Student: The target is the D-methionine-binding lipoprotein MetQ, with this sequence: MKRVMYRAGAWLMVACAVVHSGLTVAAESAAPAVRVGVTRGVHAQILDEVKRVAATRGLGIDVVEFDDASRIDAALADGRIDAASFEDAQQLAATRARKRYALSDVAPTVTLPMALYSRKLKNLNELQPGATVAIPADPRGMARALVLLQNDTLVTLREKAGLHATLRDVTGNRLGLKLVALRRDRLYAALDTAAFVAIDSDDAARAGLQPARDSIGIEDARSPYANVLTVRDADRAKPWVTQLVAAYHSDDVARFILTRYQDSVRRPW

The starting minibinder is: FLRRLLRSNLSARQLYALIRRHDRRLLRRVRRLFRQYGVDLDSPVRAQAIIYFAIQQAYVRRYRRIAR

This is the structural model for those sequences.
């Protein structure tokens, strides 16, 4: 019988080269930047100015642009960003209800106004009884357009509808207008046939239309569809939120918005 | 009264106080909307937007009643 050999051997190779450099250089003190999620365009452009102003006040901002707006509230809830600027309070409320996110609006940002456009009318006073007008067919766009028509005294809406009116909620129609609901991608072409068309800011921009320049009716700056700055519920009382809001609502940002957009982007603050 | 409020730059609290003082029906409307949307005066942005919506709606209804 061949002998059994027990071999116990552990070769511990420790190649630890600890370089004791003179890295006693004082670390540059920097507070963590606040990450603000935005959509491309107006929100990103404004947040770049807010970042510049905030820096002069000791608040670092990192502007995080999203291609897909539907991902921003999730990123905020998950802690991948700290604040968001892209949506209105109604959109936030719907997402909170559906997803149960603990998110709060803390300040208005801008109204990107829906407006009434026409190739036939110079103003709403030229509108004839029985004229055809086009509005968005989607629930959000329809409700927003009907509120705008009500504010221009063209329709009356059922009080219980609140901000969720449909064509069924029209209780008065001063001129007997034919309200045609169209898909968003058909609204621009309807300018050829309708007396006017209600078009939101995104669709208008894609068509080369500017609300302040080209419309015959425009949402007020203090619209219930004003966009909001959103944070997590747990953060709403933190000092950096107050600083972010103050930077956004600064005179420098107000001047930037007016100079850049000339009333086609409106301040509710 | 309503037209003046629509032209003003008053805060949500200032608007609410004036409405409370001068227009009980509009006040009930504002309070109903606050409950519906989970808004109070500690949310001054959302409160102002809701109050302006209520003022605009009340103004149009009172005007539309004449034009009907």
């Amino acid at each position: 019988m061949k002998r059994v050999m027990y071999r116990a051997g552990a070769w511990l190779m420790v190649a630890c080269a600890v370089v004791h450099s003179g890295l006693t250089v004082a670390a540059e003190s920097a507070a963590p930047a606040v990450r603000v999620g935005v959509t491309r365009g107006v929100h990103a452009q404004i947040l770049d100015e807010v970042k510049r102003v905030a820096a002069t006040r000791g608040l670092g901002i990192d502007v995080v642009e999203f291609d897909d707006a539907s991902r921003i509230d999730a990123a905020l809830a998950d802690g991948r960003i700290d604040a968001a600027s892209f949506e209105d309070a109604q959109q936030l409320a719907a997402t909170r209800a559906r997803k149960r996110y603990a998110l709060s609006d803390v300040a208005p940002t801008v109204t990107l106004p829906m407006a009434l456009y026409s190739r036939k009318l110079k103003n709403l006073n030229e509108l004839q009884p029985g004229a055809t007008v086009a509005i968005p067919a989607d629930p959000r766009g329809m409700a927003r357009a009907l509120v705008l028509l009500q504010n221009d005294t063209l329709v009356t809406l059922r009080e219980k509808a609140g901000l969720h009116a449909t064509l069924r909620d029209v209780t008065g129609n001063r001129l007997g207008l034919k309200l045609v609901a169209l898909r968003r991608d058909r609204l621009y072409a309807a300018l050829d046939t309708a007396a006017f068309v209600a078009i939101d800011s995104d669709d208008a921009a894609r068509a080369g239309l500017q609300p302040a320049r080209d419309s015959i009716g425009i949402e007020d700056a203090r619209s219930p569809y004003a966009n909001v700055l959103t944070v997590r519920d747990a953060d709403r009382a933190k000092p950096w939120v107050t600083q972010l809001v103050a930077a956004y609502h600064s005179d420098d940002v107000a001047r930037f918005i007016l100079t850049r957009y000339q009333d086609s982007v409106r301040r509710p603050w | 009264f309503l037209r003046r409020l629509l032209r003003s730059n008053l805060s949500a609290r200032q608007l609410y106080a004036l409405i409370r003082r001068h227009d009980r029906r509009l006040l009930r409307r504002v309070r109903r909307l606050f409950r519906q949307y989970g808004v109070d005066l500690d949310s001054p942005v959302r409160a102002q937007a809701i109050i302006y919506f209520a003022i605009q709606q009340a103004y149009v209804r009172r005007y539309r009643r004449i034009a009907r």

Tutor: All structures and binding effects here are predicted, not measured.

Student: Does Y52E make the binder bind better?

Tutor: No, predicted binding is far worse. The binder's Tyr52, in helix 4, rests against target Arg222, and with glutamate no reliable pose emerges. Although glutamate could pair with arginine, this spot seems to need a broad ring more than a complementary charge.

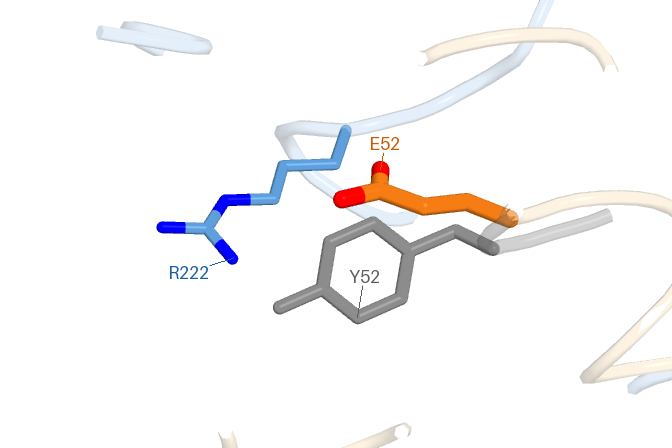
Y52E beside target Arg222, with the old side chain gray, the new one orange and target residues blue. Throughout, dashed lines are the polar contacts of just the one model drawn; a bond that most other predictions lack is treated as absent in the text.

Student: True or false: A49D+V60P binds less well than the reference, our best design so far.

Tutor: True, it is predicted to bind less well. Binder Ala49 grazes target Pro224, while Val60 lies against target Gln150, Asn151 and Thr153. The mutant has no dependable pose. Burying a charge or disturbing helix 5 could be responsible, but neither substitution is isolated.

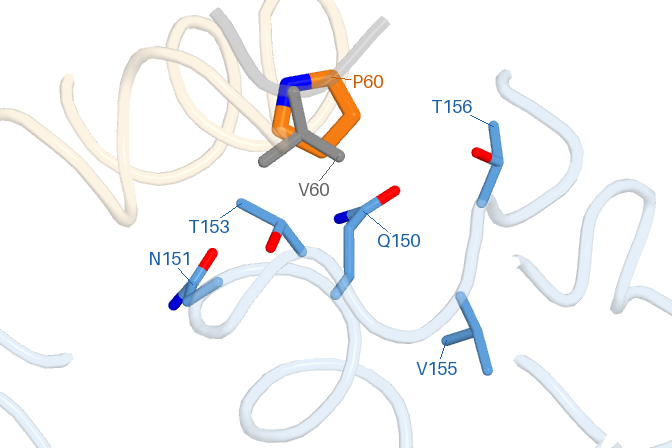
V60P, overlaid on the earlier pose, near target Gln150, Asn151 and Thr153.

Student: Should I prioritize F53H?

Tutor: No, computed binding falls sharply. Binder Phe53 sits among target Val147, Gly162, Leu163 and Pro224, and the histidine mutant cannot be placed with confidence. A smaller, more polar ring probably suits this hydrophobic patch poorly.

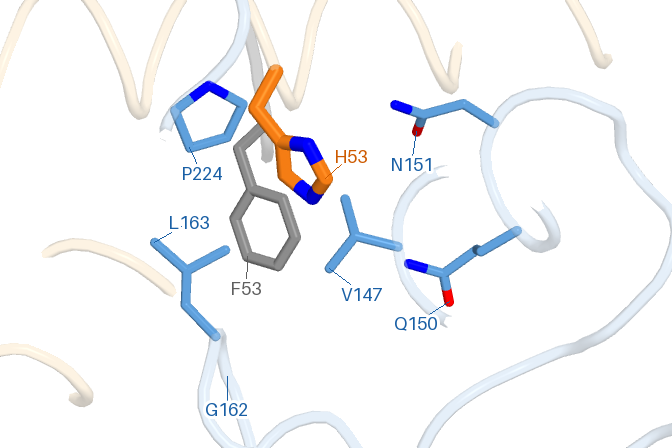
F53H among target Val147, Gly162, Leu163 and Pro224.

Student: Which way does binding move with I50Y?

Tutor: Upward in the prediction, so this becomes the reference. Binder Ile50 hardly reaches target Leu163. Tyrosine extends from helix 4 to lie against both Leu163 and target Gln90, hydrogen bonding to the latter, so its extra reach appears useful. Nearby, binder Gln57 gains a hydrogen bond to target Gln150.

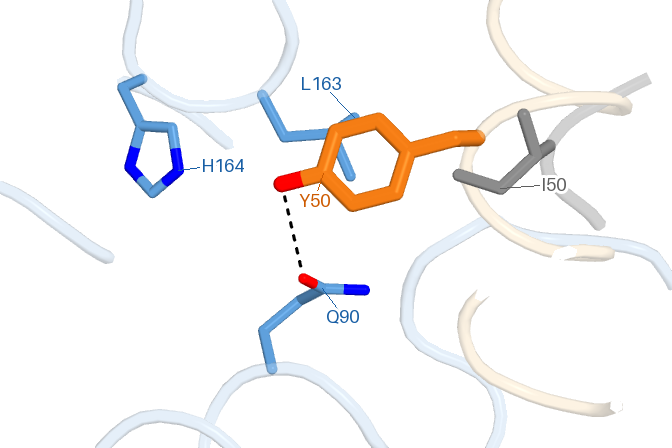
I50Y with target Gln90, Leu163 and His164.

Student: Tell me if L6I+Y52F compromises binding.

Tutor: It doesn't; modelled binding strengthens, and both substitutions carry forward. Binder Leu6, in helix 1, only brushes target Arg222, whereas Ile6 makes a backbone hydrogen bond to it. Phe52 gives up tyrosine's hydrogen bond to that arginine but stays against it and also meets target Asp220. The hydroxyl looks dispensable, though the gain cannot be assigned to either substitution.

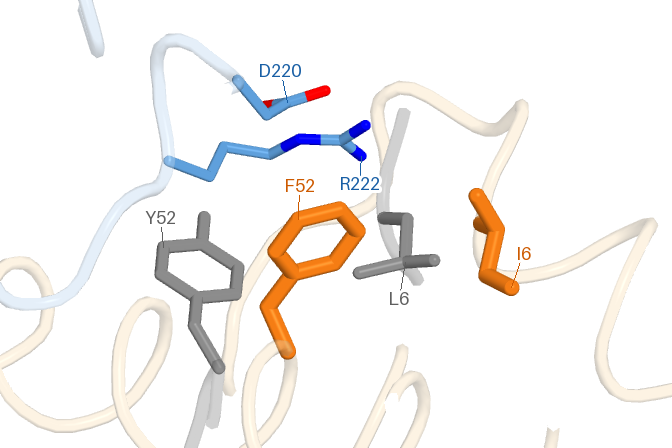
L6I+Y52F beside target Asp220 and Arg222.

Student: Does R29K+Y59H improve binding?

Tutor: No, it is expected to bind far worse. In binder helix 3, Lys29 still touches target Glu159 but lacks arginine's hydrogen bond to its backbone. His59 loses tyrosine's contact with target Thr153, and the salt bridge from binder Arg46 to target Asp105 also goes. Any of these losses may contribute.

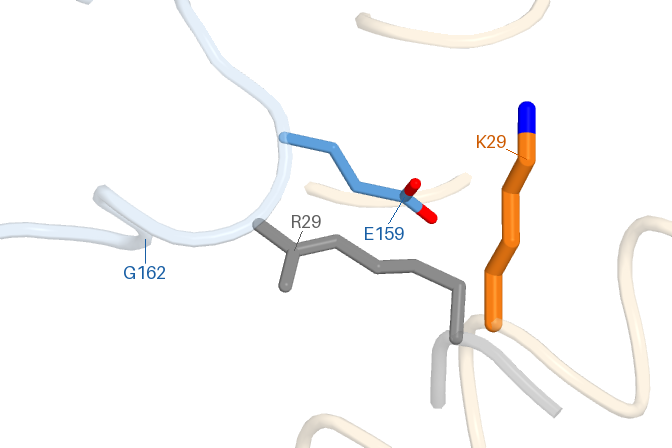
R29K near target Glu159 and Gly162.

Student: True or false: Q56V+Y63N weakens binding.

Tutor: False; predicted binding is about the same, and the reference stays. Binder Val56 touches target Asn151 as glutamine does. Asn63, in helix 5, loses tyrosine's contacts with target Thr153 and Arg174. Either those matter little here, or gains elsewhere compensate, such as a hydrogen bond from binder Tyr37 to target His164.

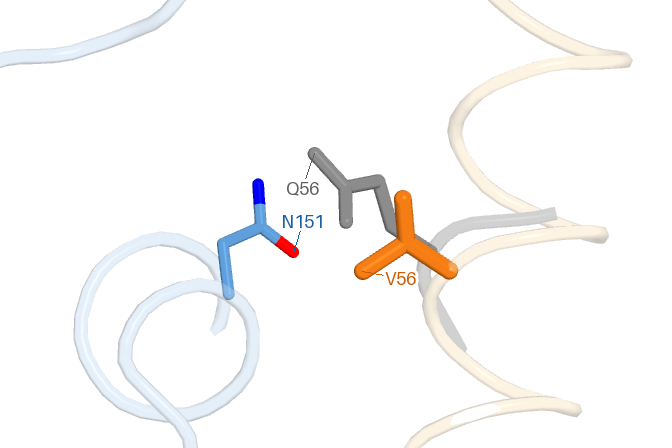
Q56V beside target Asn151.

Student: Is Q56L+V60G one to prioritize?

Tutor: No, computed binding drops steeply. Binder Leu56 still meets target Asn151, but Gly60 loses valine's contacts with target Gln150, Thr153 and Thr156, and the pose shifts. Glycine offers no side chain and tends to loosen helices, making it a plausible cause, although leucine may share the blame.

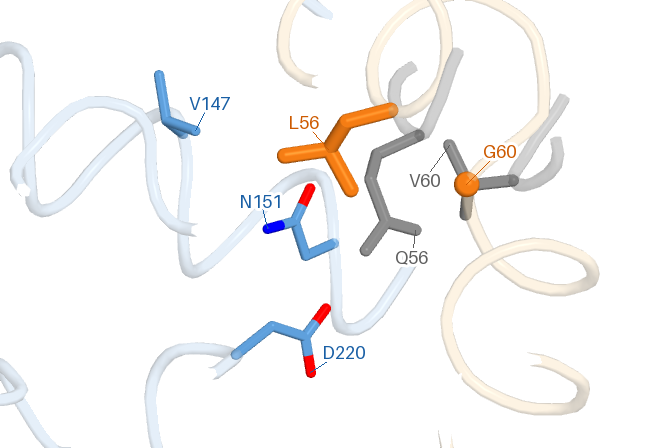
Q56L+V60G, with the old binder overlaid on the new pose, near target Val147, Asn151 and Asp220.

Student: In which direction does Q48N move binding?

Tutor: Neither, to any clear degree, in the prediction, so the reference stands. Gln48 in binder helix 4 leans on target Arg222, which the shorter asparagine scarcely reaches. That contact seems minor, or is offset as binder Pro44 and Val45 gain contacts with target Val106 and Asp105.

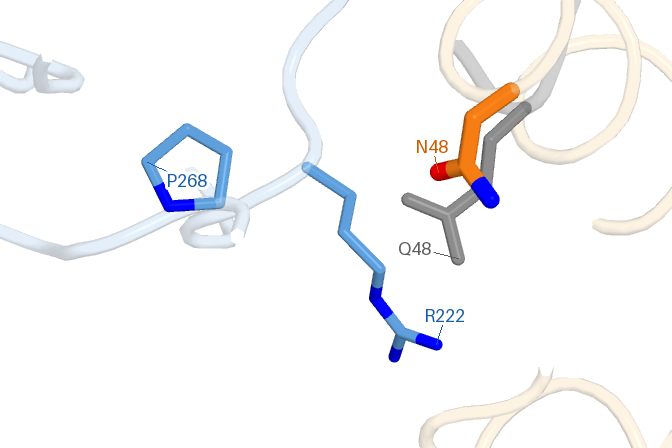
Q48N with target Arg222 and Pro268.

Student: Does F1L+V60P compromise binding?

Tutor: No, predicted binding strengthens, and this is the new reference. Binder residue 1 has no lasting target contact either way. Pro60 keeps valine's contact with target Thr153 and trades Gln150 and Thr156 for Asn151. The binder shifts, with its Arg29 gaining a salt bridge to target Glu159 and its Arg46 losing one to target Asp105. The contacts don't settle which substitution helps. V60P fares worse alongside A49D in the starting design, so context apparently matters.

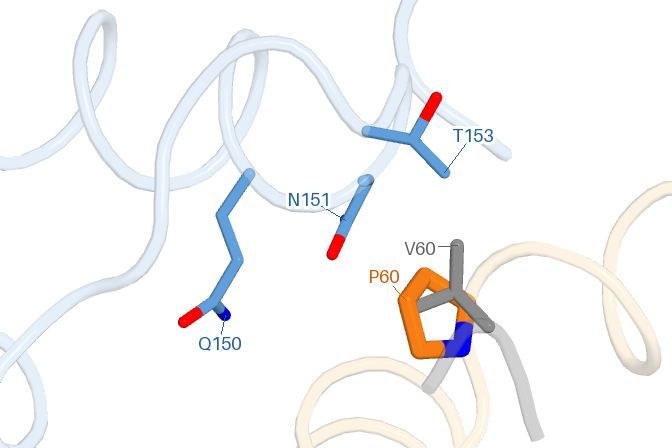
V60P, with the old binder overlaid on the new pose, beside target Gln150, Asn151 and Thr153.

Student: Does R64Y make it bind better?

Tutor: No, modelled binding is far worse. Arg64, in binder helix 5, forms a salt bridge with target Asp152. Tyrosine only skims that aspartate and neighboring Asn151, so the lost charge pairing is the likely cause.

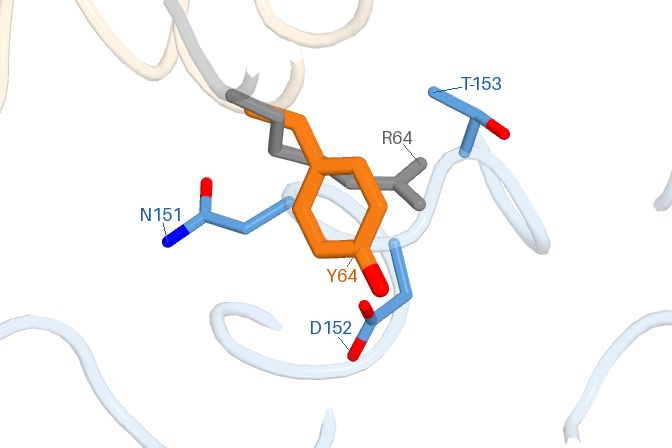
R64Y near target Asn151, Asp152 and Thr153.

Student: True or false: R61V no longer binds as well as the reference.

Tutor: False; it is expected to bind about as well, though it isn't carried forward. Arginine and valine both rest against target Thr153. Unlike Arg64 on the same helix, binder Arg61 has no salt bridge in this pose, which may explain why its charge is expendable.

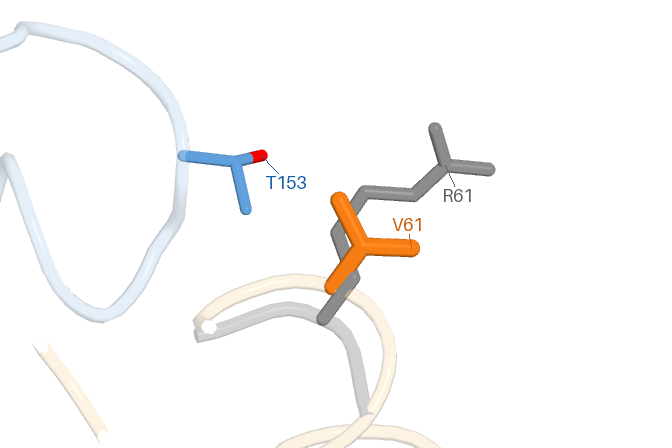
R61V beside target Thr153.

Student: Should I prioritize R46L?

Tutor: Yes, predicted binding rises, and it joins the reference. Arg46, in binder helix 4, touches target Ala89 and Asp105, by now without a salt bridge. Leucine keeps those contacts, adds target Leu92 and Ala93, and makes a backbone hydrogen bond to Asp105. Binder Ser43 and Val45 also gain hydrogen bonds to Asp105, and Ser43 another to target Arg96. Leucine probably suits this nonpolar helix face, and removing a positive charge near Arg96 may help.

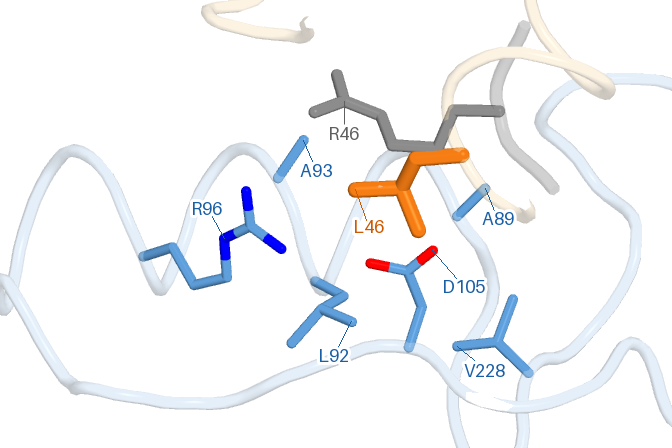
R46L among target Ala89, Leu92, Ala93, Arg96 and Asp105.

Student: Which way does binding go with S43Y?

Tutor: Downward: computed binding deteriorates. Ser43, in a binder loop, hydrogen bonds to target Arg96 and Asp105. Tyrosine keeps the Arg96 bond and lies against Arg96 and target Ser104, but loses the Asp105 bond. A compact side chain seems better placed to reach both partners.

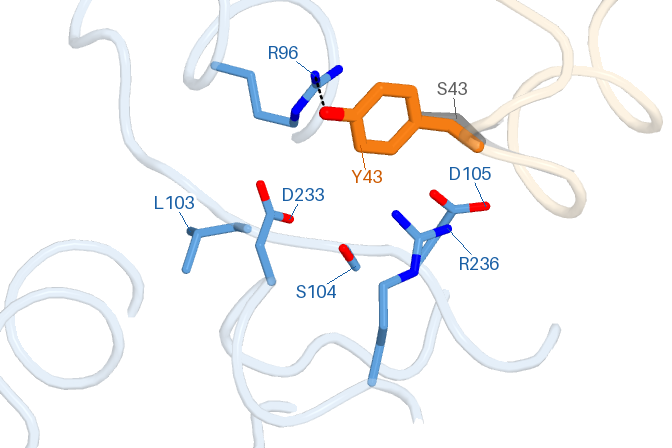
S43Y near target Arg96, Ser104 and Asp105.

Student: Tell me if V45H compromises binding.

Tutor: Yes, predicted binding is compromised. Binder Val45 lies along the target strand from Asp105 to Pro108. Histidine covers the same residues and still hydrogen bonds to Asp105, but the backbone bond goes. Binder Ser43 also loses both its hydrogen bonds, and Leu46 leaves target Ala93, suggesting that the larger ring unsettles its neighbors.

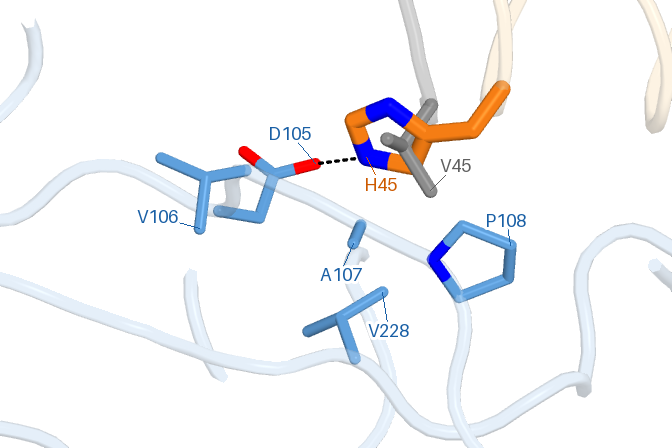
V45H along target Asp105, Val106, Ala107 and Pro108.

Student: Which design is best overall?

Tutor: The one carrying F1L+L6I+R46L+I50Y+Y52F+V60P, predicted to bind far better than the start, with a confidently modelled interface: LLRRLIRSNLSARQLYALIRRHDRRLLRRVRRLFRQYGVDLDSPVLAQAYIFFAIQQAYPRRYRRIAR

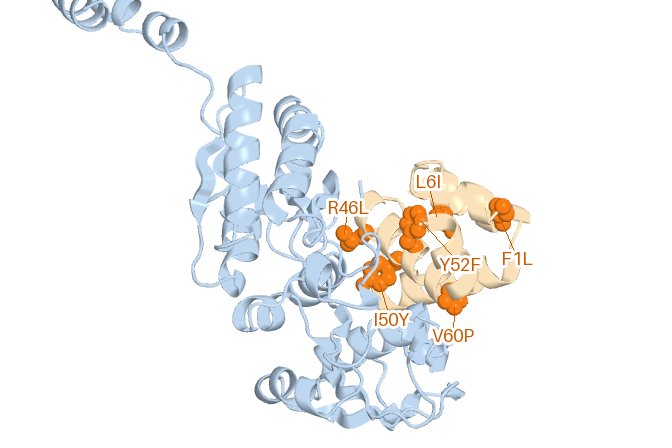
The final complex, with the target pale blue, the binder pale orange and side chains that differ from the start as orange spheres.

Student: What does this target want from a binder?

Tutor: The predictions favor a largely nonpolar face on binder helix 4: Val45 along the target's Asp105 strand, Leu46 against target Leu92 and Ala93, Tyr50 and Phe53 around target Leu163 and Pro224, and an aromatic residue 52 against target Arg222.

Around that core they favor polar pairings, particularly binder Ser43 with target Arg96 and Asp105, and binder Arg64 with target Asp152. Binder Arg29 and Arg32 also pair with target Glu159, and Tyr37 with target His164, though no mutant isolates their value. Binder positions 48 and 61 look more tolerant.

They disfavor glutamate at 52, histidine at 53, bulky rings at 43 or 45, and tyrosine in place of the charge at 64. Glycine at 60 is suspect and proline can be accommodated, but both lessons come from paired substitutions.